Target, a putative sugar phosphotransferase EIIA protein from Bifidobacterium tsurumiense: MERIILWHPKPAHTKAELLRKVVQELESRGLVTDSAEIITLLHERENLGSTLLTERLAIPHAQSEAITKAAIVYVATEDPIADWQSASRFIFTFLPEAPDRGDAYAIRDFFIRLADDDVAEALGECDEEQVLELLT

Starting minibinder: MKKRRRRRRSDRELLEAAEELFEALIRRMKDLREEMREFFEELEEGGGPDPEGRRKLEREYRRFRNKFTVYLDFLEIFLELIEGFEDEEDR

Predicted structure:
Amino acid sequence: MERIILWHPKPAHTKAELLRKVVQELESRGLVTDSAEIITLLHERENLGSTLLTERLAIPHAQSEAITKAAIVYVATEDPIADWQSASRFIFTFLPEAPDRGDAYAIRDFFIRLADDDVAEALGECDEEQVLELLT
Amino acid sequence: MKKRRRRRRSDRELLEAAEELFEALIRRMKDLREEMREFFEELEEGGGPDPEGRRKLEREYRRFRNKFTVYLDFLEIFLELIEGFEDEEDR
């Protein structure tokens, strides 16, 4: 499973800008084969309802055959994104349709830990140096 | 029901972990229900709506709803993965 940290990426002032930045990063790493589909899926999920777990932290996610390897992308934006409910921290989770068992276990374990509100608050407020430890 | 199908150790562990994820959701639902009960008891005792209390309940409901829908998405993904793993193992 890939773990990627984007700390203060630019440009990232709107939801659309952030989605493009994240999916471009996936594409550059060979993790997606259809960037437009992934952006569409991310928008469709957010349109169904907010993924904010805290005042700062959103959990956007997508599953698609266009995803080649499971990945978590942690993003901390410099400023809150107004058209994303002023979120400023994002944990994107990307799954292929048939991930290997090890990747499925790792994502399950992360989401079990994330169910603890103290863990979610920490992920919404942590320093760049703390991110990888909290993600694992 | 599962008596009729052989399960490998790894499949059983994955199923158990999906159940743990679901249990976390259940605990959060119980927390929200208790907060709603307390809020309505305060309304009955106070004789009118409390604007701050109403805003607090609305925030907690939104957080719960968001968390519930996120975890439900992943629970469904995991249940489909378990079925796929079982098919691979049961060949």

The site spanned target helices bearing R45 and R101 through D117, neighbouring strands, and the loop around S50. The binder's second helix made most of the contacts, while its first lay against target Y105, R108, F111 and I112. All structures and binding effects here were computed, not measured, and may be mistaken.

## Trial 1

The binder changed from D to A at position 11, N to S at 66 and F to L at 85. D11 had no lasting contact, N66 hydrogen-bonded to target S50 and L52, and F85 rested against target R101.

Predicted binding was weaker. S66 kept hydrogen bonds to both partners but no longer nestled against S50, and L85 only grazed R101. Looser packing may have been the cost.

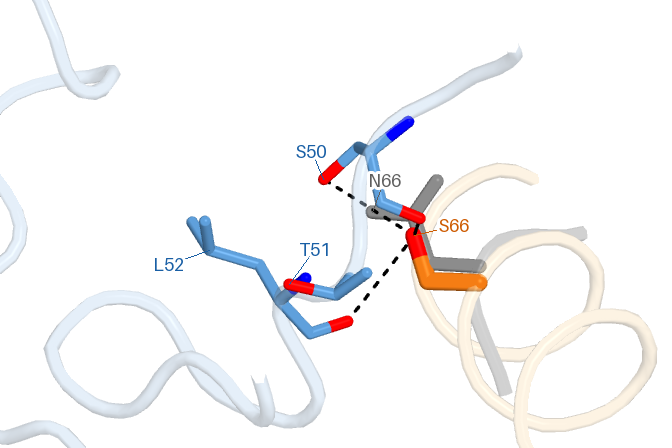
N to S at position 66 beside target S50, T51 and L52, with the old side chain gray, the new orange and target residues blue. Throughout, dashed lines are the polar contacts of just the one model drawn; the text follows the consensus of the predictions, so the two can differ.

## Trial 2

Next came L to M at position 14, N to K at 66 and I to V at 77. L14 had touched target Y105, N66 the S50 loop, and I77 target Q63 and L95.

The modelled interaction got much weaker, with no reliable placement of the binder. Lysine may fit the loop poorly, but the substitutions could not be separated.

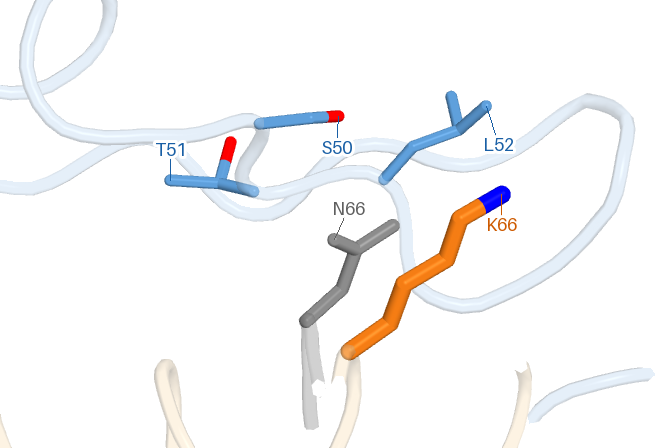
N to K at position 66, with target S50, T51 and L52.

## Trial 3

This trial made S to I at position 10 and V to L at 70. S10 had brushed target R101, while V70 sat against target T51, I59 and H61.

Predicted binding was stronger, and both substitutions entered the template, the best design so far. The binder shifted, and L70 met target T51, L53 and I59, while I10 made no consistent contact. The longer leucine plausibly filled this greasy patch better.

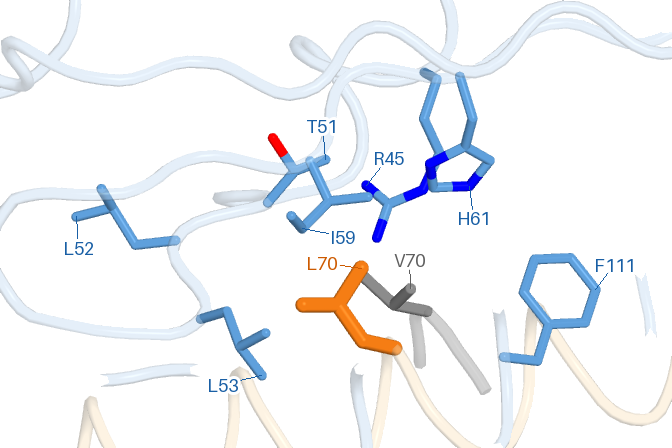
V to L at position 70, with nearby target residues including T51, L53 and I59.

## Trial 4

The substitutions were D to E at position 11, L to Y at 70 and D to E at 73. D11 now paired with target R101, L70 occupied its hydrophobic patch, and D73 engaged target R45 and H61.

The set was expected to hurt greatly, and gave no trustworthy pose. Charges were preserved, so extra bulk or length may have been the trouble.

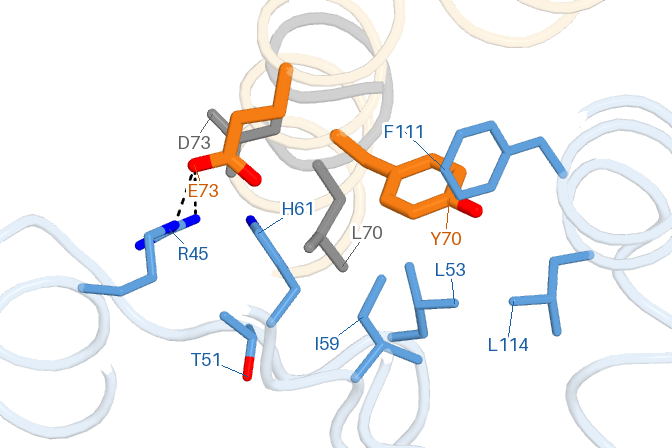
L to Y at position 70 and D to E at 73, near target R45, L53, I59 and H61.

## Trial 5

E to D at position 13 accompanied R to Q at 28. E13 had hydrogen-bonded to target Y105, and R28 formed a salt bridge with target D117.

Predicted binding was much weaker. The shorter D13 scarcely reached Y105, and neutral Q28 only skimmed target A115. Both had probably given up useful contacts without replacing them.

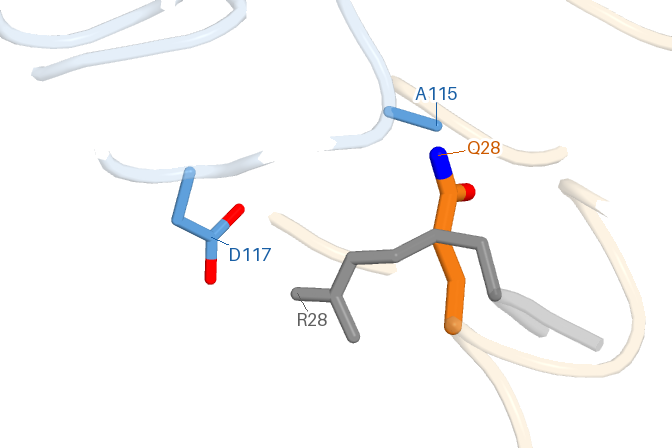
R to Q at position 28, with target A115 and D117.

## Trial 6

The binder received E to Q at position 20, R to F at 28 and E to R at 80. E20 and R28 had salt bridges to target R108 and D117 respectively, and E80 lightly touched target Q63.

The modelled interaction got stronger, and all three were carried forward. Q20 lay against target I112, F28 covered target A115, and R80 hydrogen-bonded to Q63. Together, these contacts apparently outweighed the lost salt bridges, which often contribute little when exposed to water.

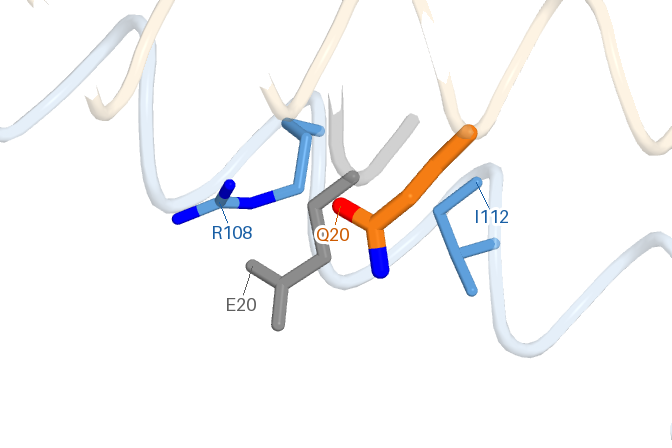
E to Q at position 20, with target R108 and I112.

## Trial 7

Here the substitutions were Q to N at position 20, L to I at 21 and D to L at 73. Q20 and L21 had contacted target I112, and D73 held target R45 and H61.

Predicted binding was far weaker, and the binder's position became uncertain. Leucine can supply neither a salt bridge nor a side-chain hydrogen bond, making position 73 a likely contributor.

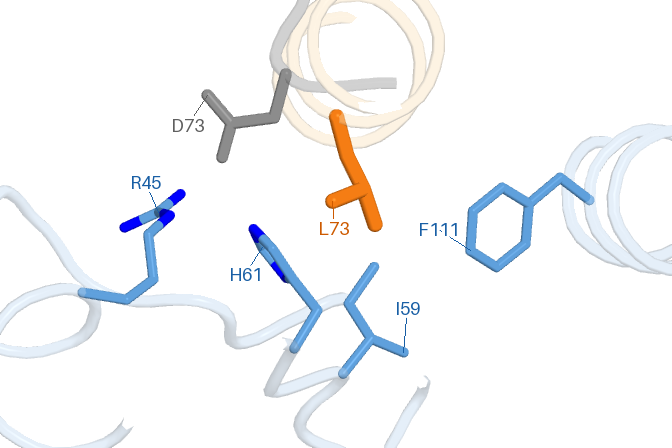
D to L at position 73, with target R45, I59, H61 and F111.

## Trial 8

A to F at position 17 was paired with T to V at 69. A17 had sat against target R108, and T69 hydrogen-bonded to target R45.

This pair was expected to hurt badly. F17 reached target R108, F111 and I112, but binder D11 and E13 lost some polar contacts, perhaps because the ring displaced the first helix. V69 also lacked the hydroxyl that had bonded to R45.

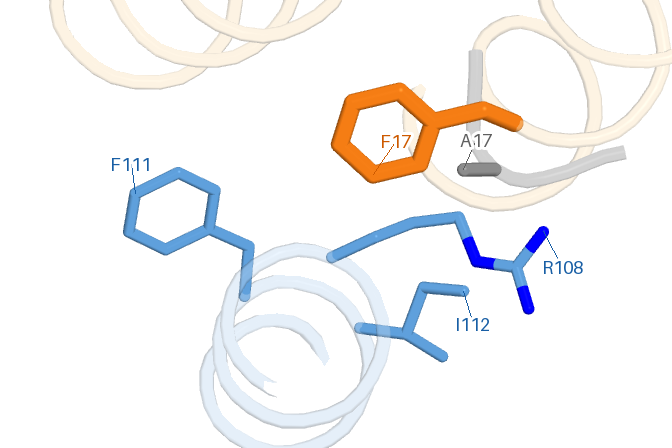
A to F at position 17 near target R108, F111 and I112, with the old binder laid onto the new pose.

## Trial 9

This trial tested F to S at position 28 and E to K at 88. F28 had covered target A115, while E88 was at the fringe of target R101.

The modelled interaction got much weaker. Neither new residue held a contact, and binder L14 left target Y105. Serine was probably too small to replace the ring.

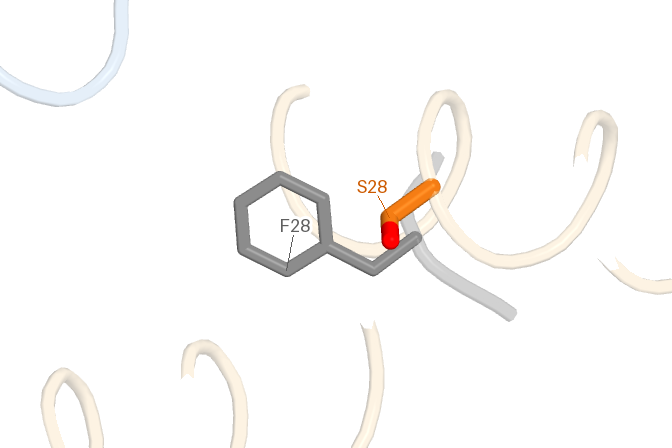
F to S at position 28, with the old binder laid onto the new pose and no target residue close enough to draw.

## Trial 10

The first helix took L to A at position 14 and L to N at 21. These leucines had rested on target Y105 and I112 respectively.

Predicted binding fell sharply. A14 hardly met Y105 and N21 had no stable partner, suggesting that this helix needed its hydrophobic bulk.

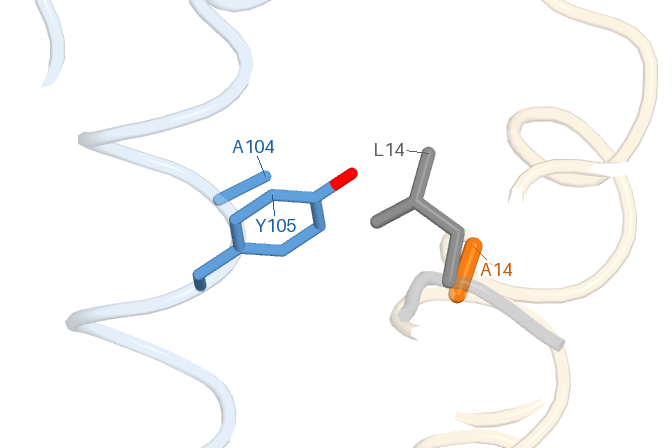
L to A at position 14, with target A104 and Y105.

## Trial 11

F to M at position 74 came with F to Y at 78. F74 had touched target H61, T93, L95, I107 and F111, and F78 target A104, I107 and R108.

The pair was expected to help and joined the template. M74 retained only F111, while Y78 lay against A104 and R108 and hydrogen-bonded to their backbone. Binder Q20 also gained a hydrogen bond to R108. The added polar contacts may explain the gain, though neither substitution was tested alone.

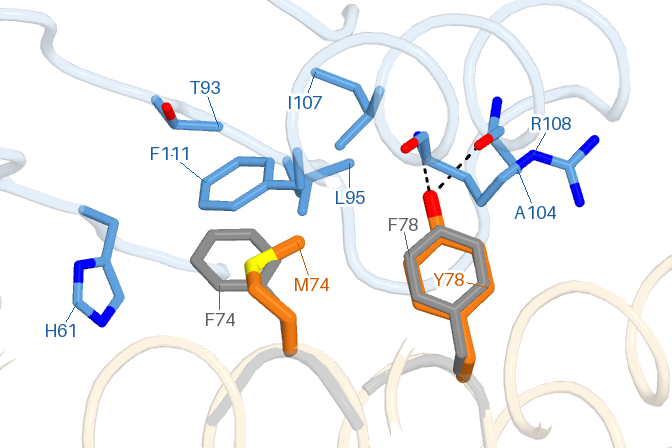
F to M at position 74 and F to Y at 78, near target A104, I107, R108 and F111.

## Trial 12

N to S at position 66 returned, alongside G to N at 84. N66 had both hydrogen-bonded to and fitted against target S50 and L52, whereas G84 had no regular contact.

The modelled interaction got weaker. S66 kept the hydrogen bonds but lost the close fit, and N84 found no partner. As in trial 1, serine seemed too short.

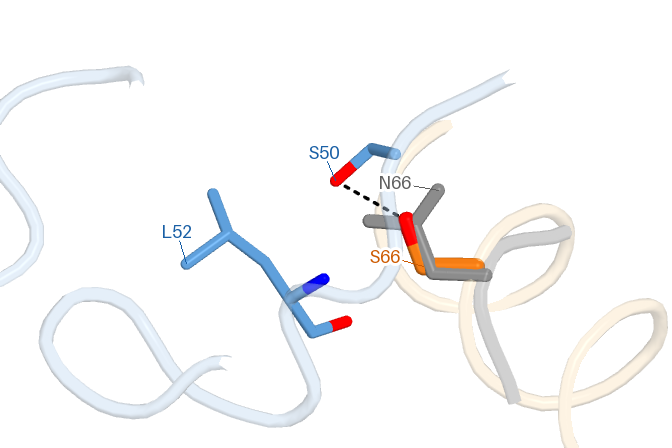
N to S at position 66, with target S50 and L52.

## Trial 13

The substitutions were R to L at position 63, L to I at 81 and F to L at 85. R63 had paired with target E121, L81 touched target P99, and F85 lacked a persistent contact.

Predicted binding was essentially unchanged, so the template stayed. L63 met target T54, I81 kept P99, and L85 brushed target R101. The salt bridge appeared replaceable.

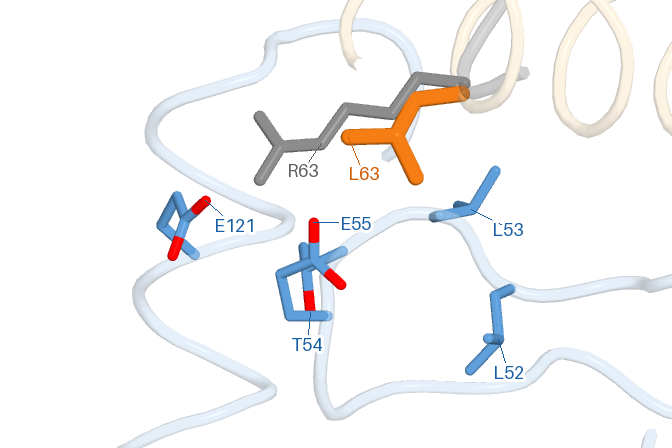
R to L at position 63, near target T54, E55 and E121.

## Trial 14

Q to W at position 20 was combined with A to G at 24. Q20 had engaged target R108 and I112, and A24 just reached target A115.

Predicted binding was much weaker, with no dependable pose. Tryptophan may have crowded the interface, or glycine may have loosened the helix.

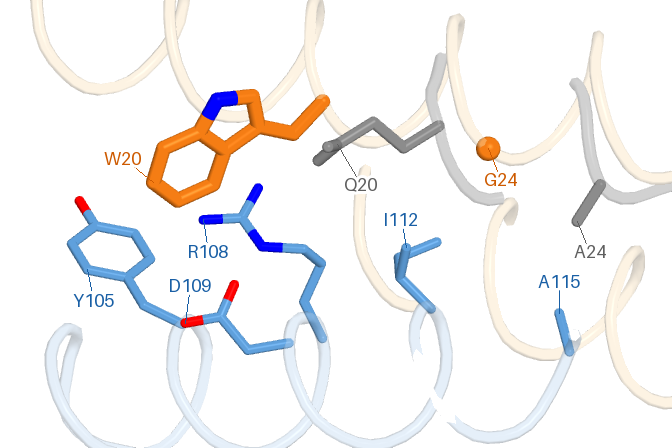
Q to W at position 20 and A to G at 24 near target R108, I112 and A115, with the variant laid onto the earlier pose.

## Trial 15

The second helix took K to V at position 67 and I to T at 77. K67 had lain along target L53 and paired with target D117, while I77 contacted target Q63 and L95.

These were expected to hurt severely, and the binding arrangement was unresolved. Losing lysine's charge and reach, or isoleucine's hydrophobic surface, could account for this.

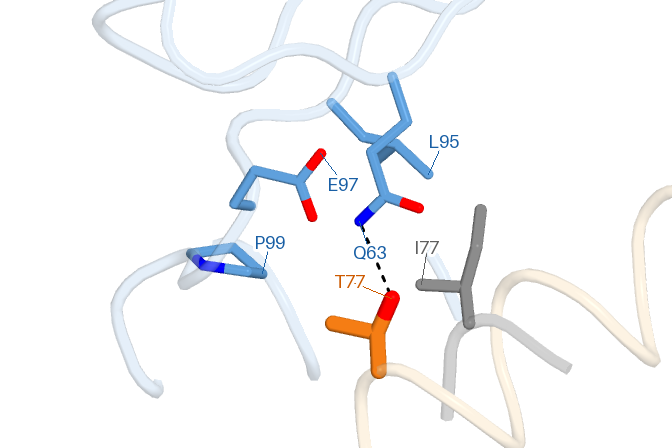
I to T at position 77, with target Q63, L95, E97 and P99.

## Trial 16

F to K at position 28 was tested with R to L at 63. F28 had rested on target A115, and R63 paired with target E121.

The modelled interaction got far weaker. K28 touched A115 and gained a salt bridge to target D117, L63 met target T54, and binder T69 lost its hydrogen bond to target R45. Since L63 was tolerated in trial 13, losing the ring at 28 was the likelier cause.

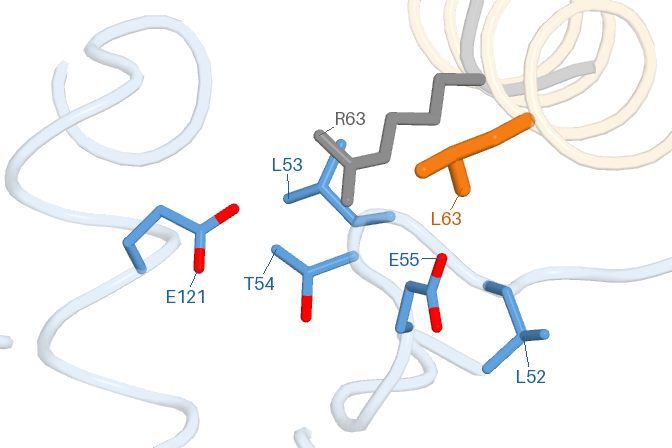
R to L at position 63, near target T54, E55 and E121.

## What the predictions favored

The best design came from trial 11 and included the substitutions from trials 3 and 6. Its predicted binding was far stronger than at the start, with a confidently modelled interface.

Final sequence: MKKRRRRRRIDRELLEAAEQLFEALIRFMKDLREEMREFFEELEEGGGPDPEGRRKLEREYRRFRNKFTLYLDMLEIYLRLIEGFEDEEDR

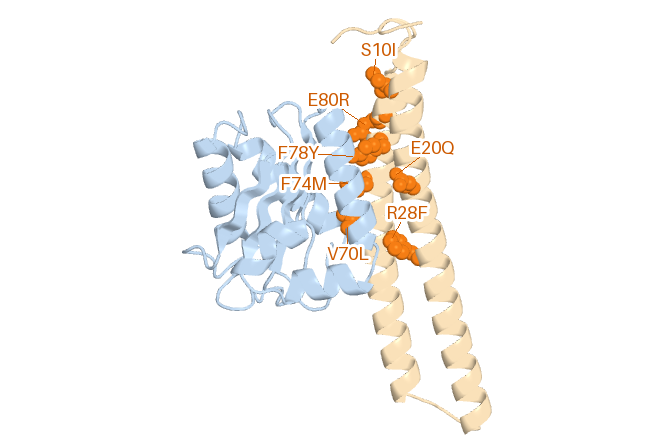
The final complex, with the target pale blue, the binder pale orange and side chains changed from the start as orange spheres.

Although substitutions were always tested in groups, the predictions favored a hydrophobic center. Binder L70 fitted against target L53 and I59, Y71 and M74 against F111, and I77 against L95. On the first helix, they favored leucine at 14 and 21, a small residue at 17, and phenylalanine at 28 over target A115.

Around these, the favored polar side chains were N66 for the target's S50 loop, K67 for target D117, T69 and D73 for target R45, Q20 and Y78 for target R108, and R80 for target Q63. Positions 63, 81 and 85 appeared more forgiving. The predictions argued against bulky rings at 17, 20 or 70, smaller side chains at 14, 66 or 77, and giving up the ring at 28, even for a salt bridge.